Biochemist: The target is the sulfur carrier protein ThiS from Betaproteobacteria: MDISLNGQRVDVDAATLQDLLQQRGYEPGAAIACAINQQFVPRAQWAQRTLNDGDRIDVVSPITGG

The starting antibody Fv, numbered sequentially along each chain, is: VH: QVQLVQSGAEVKKPGASVKVSCKASGYTFGVYLYNWVRQAPRQGLEWMGMIVPVIDHTRYAQKFKDRVTMTRDTSTSTVYMELSSLRSEDTAVYYCAREEDKIDDELRDYWGQGTLVTVSS VL: DIVMTQTPLSLSVTPGQPASISCRSSESSLESDDHFFPRWYLHKPGQPPQLLIVLDSKRASGVPDRFSGSGSGTDFTLKISRVEAEDVGVYYCMQHGMVSHTFGGGTKVEIK

Predicted complex (target, then binder):
């Protein structure tokens, strides 16, 4: 399916947000926040949130400045 | 270990505002969802709103949206809830709560100790 | 906001007997744009609420297996297979969505 990940179009074979995150190398406890279509997805729902064609997924981490 | 420590009890007059703080320690602060929940004496639990600090994402219960503001300070790992135009029915214990961070084997949320706000009529 | 209607308002249960608490949502969990799942909490006065169930039926850490959650759509149920003295308190369902979270009115459980 075709989705957007942090503004980049990608073709993925993942059923849920958790599957996508794992395929992208994120651990379940990673220090990140996720939104789909500008709505926050609670961590408890990552495994339950199914991905749909055209979903816009944002993965955000704390900014570490110098 | 995750810990949420809230500011102390407050006494306010009708029409004033109150700002309750909730300081997180023991883990990465900004990526979790923080709820604010209150309970008036002999009443049920009432959700007021939520904030996700890293994206500054807030949602407020419809009942409170005109009077509540939730903010954060990332440098001190603190979330805030400010309730304005206080009335006597706002007398309650106010809780902050962080949602769970592990799905597999530590499925729990974390609650602050609560902050009693008394509005004298 | 989604409304959660909880019944009964109170239960008086003989120790060792089952208890059942119902919660009905104003929107279907299968069709809601909020993408919500019910949670269940136990609240004892003077303590923060204790999380019991997430995602309809998944027990939180440390919660005994005598607690179970079920349901879908608009109707959700918390069951206690054998009520014990430490189970006394007020139980809340909560709609846990991406946009809003809404508690039910509570069910007081007492031992008779």
């Amino acid at each position: 399916m075709d989705i957007s990940l942090n503004g980049q179009r990608v073709d993925v074979d993942a059923a849920t947000l958790q599957d996508l995150l794992q395929q992208r190398g994120y651990e379940p406890g990673a220090a990140i926040a996720c939104a789909i279509n500008q709505q926050f997805v609670p961590r408890a729902q990552w495994a339950q949130r199914t991905l749909n064609d055209g979903d816009r997924i944002d993965v955000v981490s704390p900014i570490t400045g110098g | 270990q995750v810990q949420l420590v809230q500011s102390g009890a407050e006494v306010k007059k009708p029409g004033a505002s109150v700002k309750v703080s909730c300081k997180a320690s023991g883990y990465t602060f900004g990526v979790y969802l923080y709820n604010w929940v209150r309970q008036a004496p002999r009443q049920g639990l009432e959700w007021m709103g939520m904030i996700v600090p890293v994206i500054d994402h807030t949602r407020y219960a419809q009942k409170f949206k005109d009077r509540v503001t939730m903010t954060r300070d990332t440098s001190t790992s603190t979330v805030y809830m400010e309730l304005s135009s206080l009335r006597s029915e706002d007398t309650a214990v106010y809780y902050c709560a962080r949602e769970e961070d592990k799905i597999d084997d530590e499925l729990r949320d974390y609650w602050g100790q609560g902050t009693l706000v008394t509005v004298s009529s | 906001d989604i409304v959660m209607t909880q019944t009964p308002l109170s239960l008086s249960v003989t120790p060792g007997q089952p208890a059942s608490i119902s919660c009905r949502s104003s929107e279907s969990s299968l069709e809601s744009d909020d993408h919500f799942f019910p949670r269940w909490y136990l609240h004892k006065p003077g303590q923060p609420p204790q999380l019991l169930i997430v995602l309809d039926s998944k027990r939180a850490s440390g919660v005994p297996d005598r607690f179970s959650g079920s349901g879908s759509g608009t109707d959700f149920t918390l069951k206690i297979s054998r009520v014990e003295a430490e189970d006394v308190g007020v139980y809340y369902c909560m709609q846990h969505g991406m946009v809003s979270h809404t508690f039910g009115g509570g069910t007081k459980v007492e031992i008779k």

Structural biologist: All structures here, and all verdicts on whether binding rises, falls or holds, are computed rather than measured.

Biochemist: The first candidate is HC V31I/LC M98E, in heavy-chain CDR-H1 and light-chain CDR-L3. Is it worse at binding than the starting design, our baseline?

Structural biologist: No, they are predicted to be comparable, so the baseline stays. One substitution slightly enlarges a hydrophobic side chain and the other adds a negative charge. Neither design can be placed reliably on the target, so contacts offer no explanation.

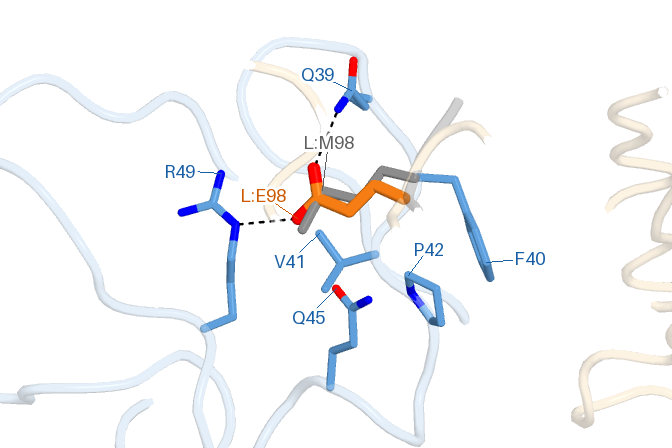
LC M98E with target Q39, P42 and R49, showing the old side chain in gray, the new one in orange and target residues in blue. Throughout, dashed lines are the polar contacts of just the one model drawn; the text goes by what most predictions agree on, which may be fewer bonds.

Biochemist: Does HC V52A, in CDR-H2, bind more tightly than the baseline?

Structural biologist: No, predicted binding is essentially unchanged, and valine stays. Alanine removes two methyl groups, but with the pose still uncertain, I cannot say what they would touch.

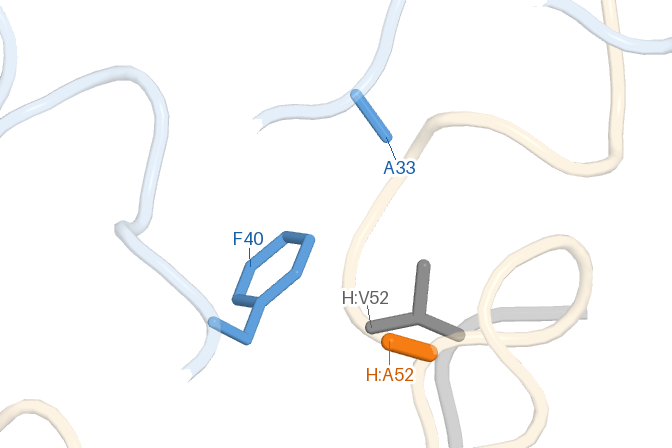
HC V52A with target A33 and F40.

Biochemist: How does LC L55W, in CDR-L2, alter the interaction?

Structural biologist: The modelled interaction is diminished. Tryptophan may be too bulky for the space leucine occupies, though there are no dependable contacts to confirm that.

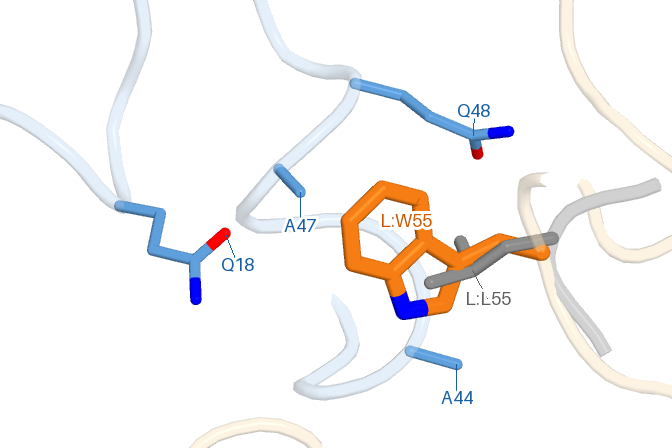
LC L55W with target A44, A47 and Q48, the old binder laid onto the new pose.

Biochemist: Does LC L55D strengthen the binder's hold?

Structural biologist: No, binding is predicted to weaken. Aspartate is short and charged, and the pose remains unresolved. Since both replacements lose to leucine, a medium-sized hydrophobic side chain may suit this position.

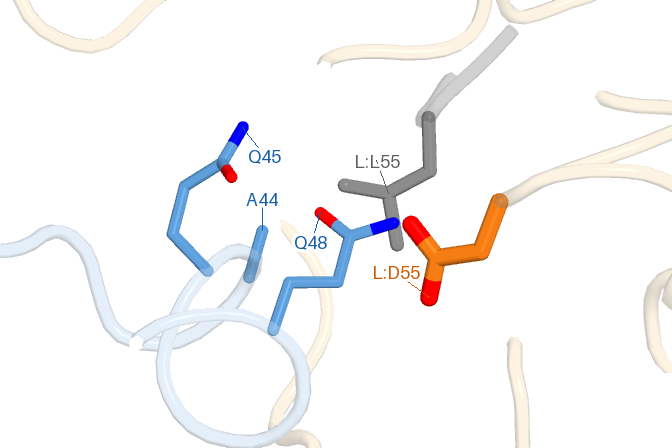
LC L55D with target A44, Q45 and Q48.

Biochemist: How would binding shift with HC R59L, in CDR-H2?

Structural biologist: It is expected to weaken, so arginine stays. Leucine gives up a positive charge and the side chain's hydrogen-bond donors. That may be the cost, but neither model identifies a trustworthy partner on the target.

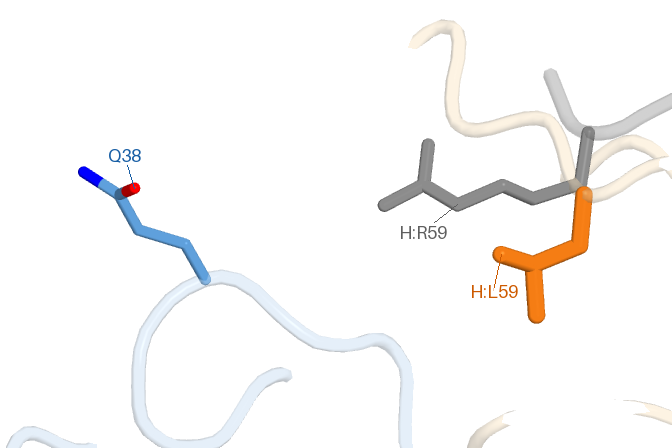
HC R59L with target Q38.

Biochemist: After LC H35Y, in CDR-L1, does binding go down?

Structural biologist: No, it stays level in the prediction. The histidine has no assignable contacts, while the tyrosine just grazes target Q45. Such a light touch may add little, and the substitution is not carried forward.

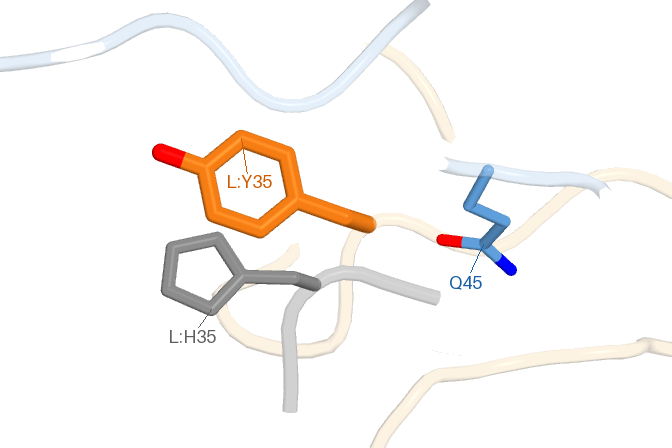
LC H35Y with target Q45.

Biochemist: Is HC V31I/LC D34N, in CDR-H1 and CDR-L1, worse than the baseline?

Structural biologist: No, computed binding is comparable. The pair adds one carbon to the HC side chain and removes a negative charge from the LC. No clear binding orientation emerges, and neither substitution is kept.

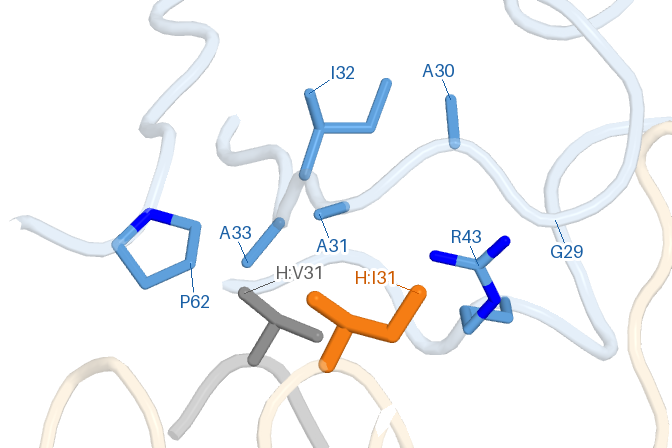
HC V31I with target A31, I32, A33 and P62.

Biochemist: Does HC I55W, in CDR-H2, bind more tightly?

Structural biologist: Yes, it is predicted to bind more tightly and becomes the baseline. The isoleucine design has no settled pose, whereas tryptophan lies against target strand residues A33, C34, A35 and V60, plus loop residue F40. This patch is largely hydrophobic, and its small side chains plausibly leave room for a broad indole ring to anchor the antibody.

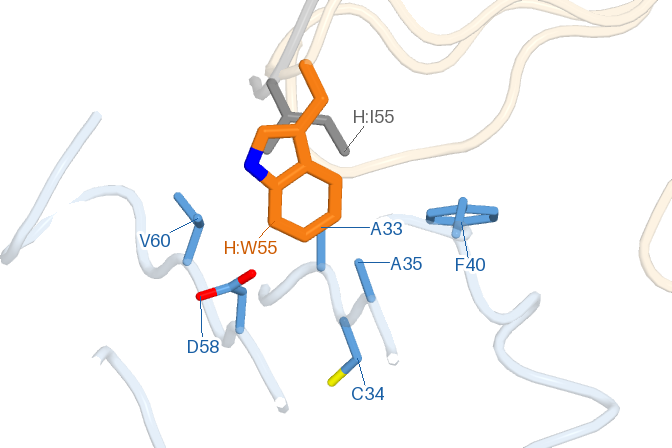
HC I55W with target A33, C34, A35, F40 and V60.

Biochemist: What does LC H96I, in CDR-L3, do to the interaction?

Structural biologist: It diminishes the predicted interaction. In the baseline, histidine rests against target P42 and has a backbone hydrogen bond to target Q45. With isoleucine, the whole pose becomes uncertain. A flat ring may fit against that proline better than a side chain that branches near the backbone.

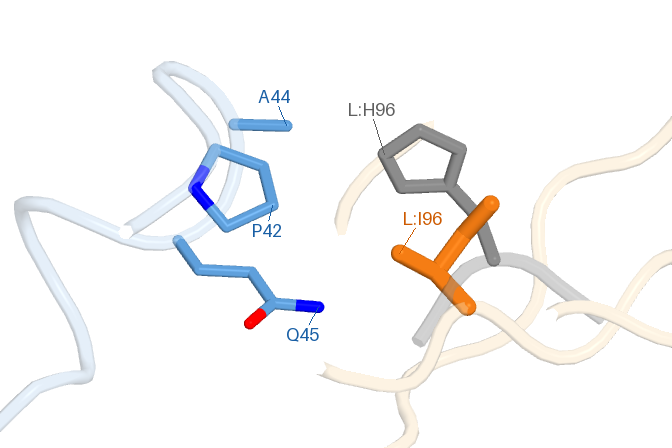
LC H96I with target P42, A44 and Q45.

Biochemist: Does HC I103L, in CDR-H3, strengthen the hold on the target?

Structural biologist: Yes, modelled binding strengthens, and this candidate becomes the baseline. Isoleucine makes no consistent target contact, but leucine meets A44 in a target helix. The two are isomers, so the gain probably comes from shape: branching farther from the backbone may bring a methyl group within reach of the alanine.

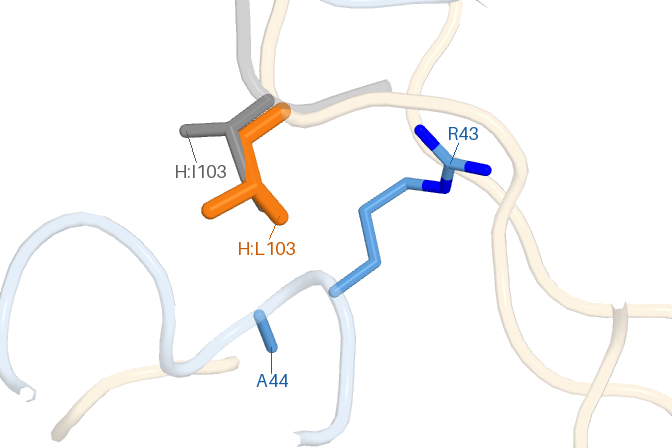
HC I103L with target R43 and A44.

Biochemist: How would binding shift if the binder took on HC V31N?

Structural biologist: It is predicted to weaken greatly. Valine nestles among target A31, I32, A33 and P62, and with asparagine the antibody no longer has a reliable placement. An amide probably pays to shed water among these nonpolar side chains. That fits the tolerance of isoleucine here, although those candidates carry second substitutions and have uncertain poses.

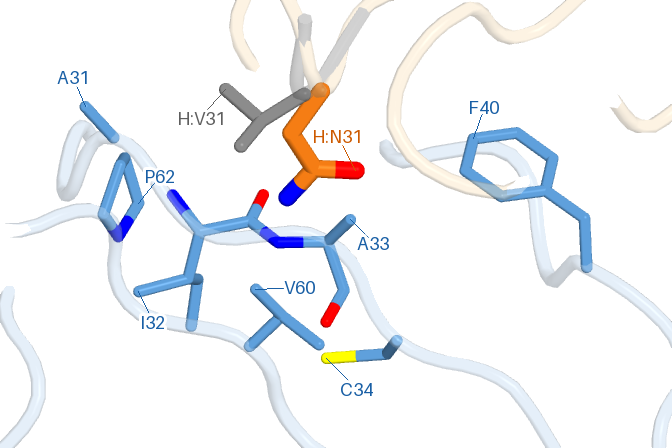
HC V31N with target A31, I32, A33 and P62, the variant laid onto the earlier design's pose.

Biochemist: Does binding drop after HC R59H/HC E99F, in CDR-H2 and CDR-H3?

Structural biologist: Yes, predicted binding drops steeply. In the baseline, HC R59 hydrogen-bonds to target Q39, and HC E99 brushes target P42. The candidate has no well-defined pose. Histidine may be too short to reach the glutamine, consistent with the loss for HC R59L, and phenylalanine may crowd its surroundings. Their separate effects cannot be told apart.

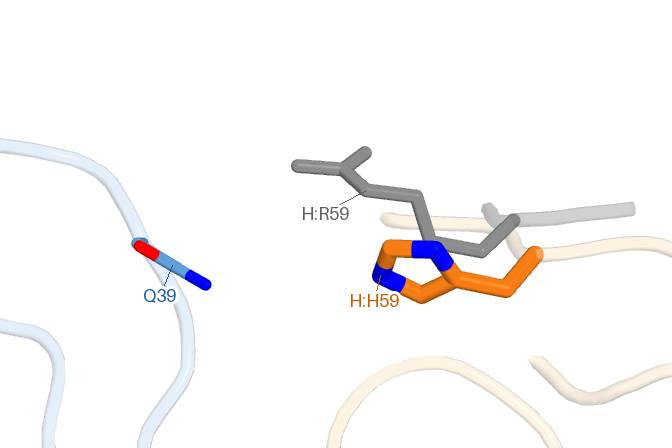
HC R59H with target Q39.

Biochemist: Is HC H57N, in CDR-H2, a worse binder than the baseline?

Structural biologist: Yes, it is predicted to be worse. Histidine only skims target Q38 and F40, and asparagine keeps no steady contact. Elsewhere, HC V31 loses its packing against target P62, and LC M98 loses its backbone hydrogen bond to target Q39. The ring may therefore help position the antibody more than its own contacts suggest.

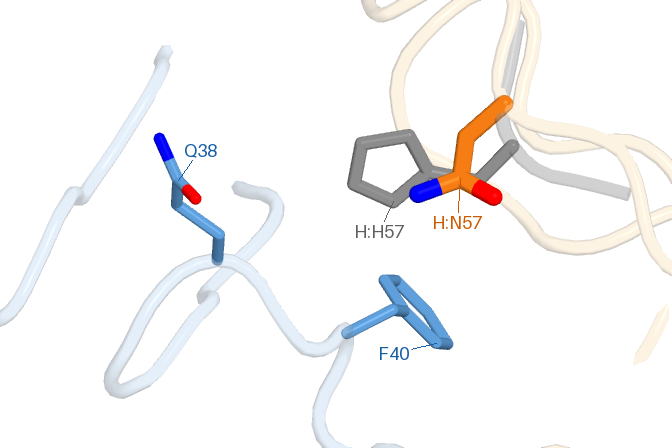
HC H57N with target Q38 and F40.

Biochemist: Does LC M98Y, in CDR-L3, give tighter binding?

Structural biologist: Yes, computed binding is tighter, making this the new baseline. Methionine lies against target P42, Q45 and R49, with a backbone hydrogen bond to target Q39. Tyrosine preserves all of that and adds packing against target Q39 and V41. Its wider ring seems to cover more of this partly polar loop.

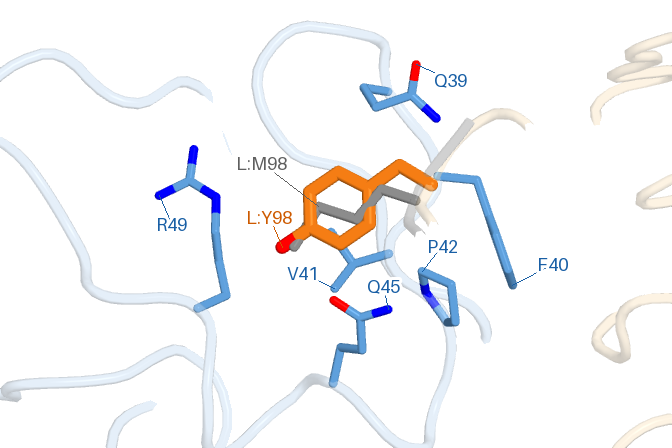
LC M98Y with target Q39, V41, P42, Q45 and R49.

Biochemist: How does LC H96Y/LC Y98E alter the interaction?

Structural biologist: The predicted interaction is enhanced, and both substitutions are kept. LC Y96 retains histidine's packing against target P42 and the backbone hydrogen bond to target Q45, consistent with a preference for a ring. LC E98 gives up tyrosine's backbone bond to target Q39 and its contact with target Q45. It still touches target Q39, V41, P42 and R49, and forms a salt bridge with that arginine.

Elsewhere, HC L33 gains contact with target P42, while HC E99 now lies against target R43 and hydrogen-bonds to its backbone. HC T28 loses contact with target A31, and HC D101 loses a backbone hydrogen bond to target R43. The new charge pair plausibly helps, but neither substitution can take the credit alone. The same glutamate gives no gain alongside HC V31I in the starting design, so its value may depend on an established pose.

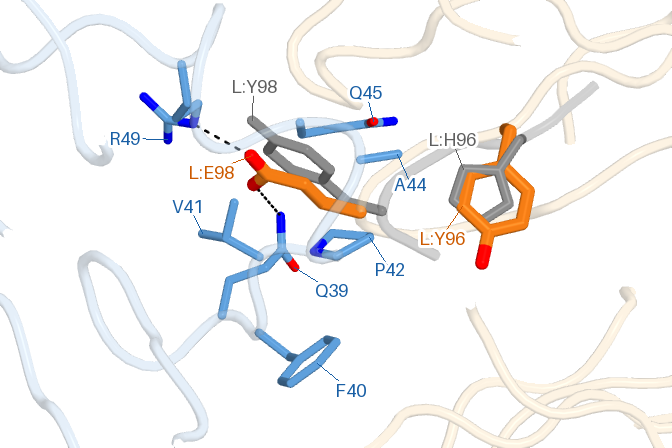
LC H96Y/LC Y98E with target Q39, V41, P42, Q45 and R49.

Biochemist: Which candidate ranks highest overall?

Structural biologist: The one carrying HC I55W/HC I103L/LC H96Y/LC M98E relative to the start. It ranks far above the starting design in predicted binding, and its interface is modelled with confidence.

Its sequence is: VH: QVQLVQSGAEVKKPGASVKVSCKASGYTFGVYLYNWVRQAPRQGLEWMGMIVPVWDHTRYAQKFKDRVTMTRDTSTSTVYMELSSLRSEDTAVYYCAREEDKLDDELRDYWGQGTLVTVSS VL: DIVMTQTPLSLSVTPGQPASISCRSSESSLESDDHFFPRWYLHKPGQPPQLLIVLDSKRASGVPDRFSGSGSGTDFTLKISRVEAEDVGVYYCMQYGEVSHTFGGGTKVEIK

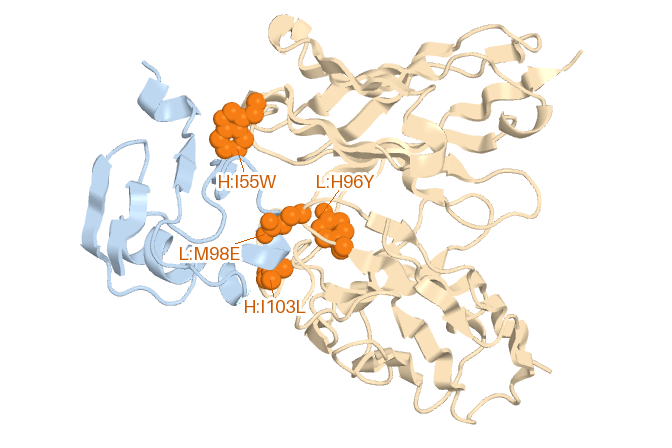
The whole final complex, with the target in pale blue, the binder in pale orange and side chains that differ from the start as orange spheres.

Biochemist: What does this target want from a binder?

Structural biologist: The predictions favor hydrophobic cover over the target's strand patch and its edges. That means tryptophan at HC 55 against target A33 to A35, F40 and V60, with a compact nonpolar residue such as valine at HC 31. They also favor leucine at HC 103 to reach target A44, and a ring at LC 96 against target P42.

Around that packing, the best model places polar partners: HC R59 hydrogen-bonds to target Q39, HC E99 forms a salt bridge with target R43, and LC E98 forms another with target R49. Tyrosine also serves at LC 98, and the advantage of glutamate there appears only together with LC Y96.

The predictions argue against asparagine at HC 31 or HC 57, isoleucine at LC 96, and giving up HC R59, especially in the pair HC R59H/HC E99F. At LC 55, which meets target Q48 in the best model, they favor keeping leucine and avoiding both bulky tryptophan and charged aspartate.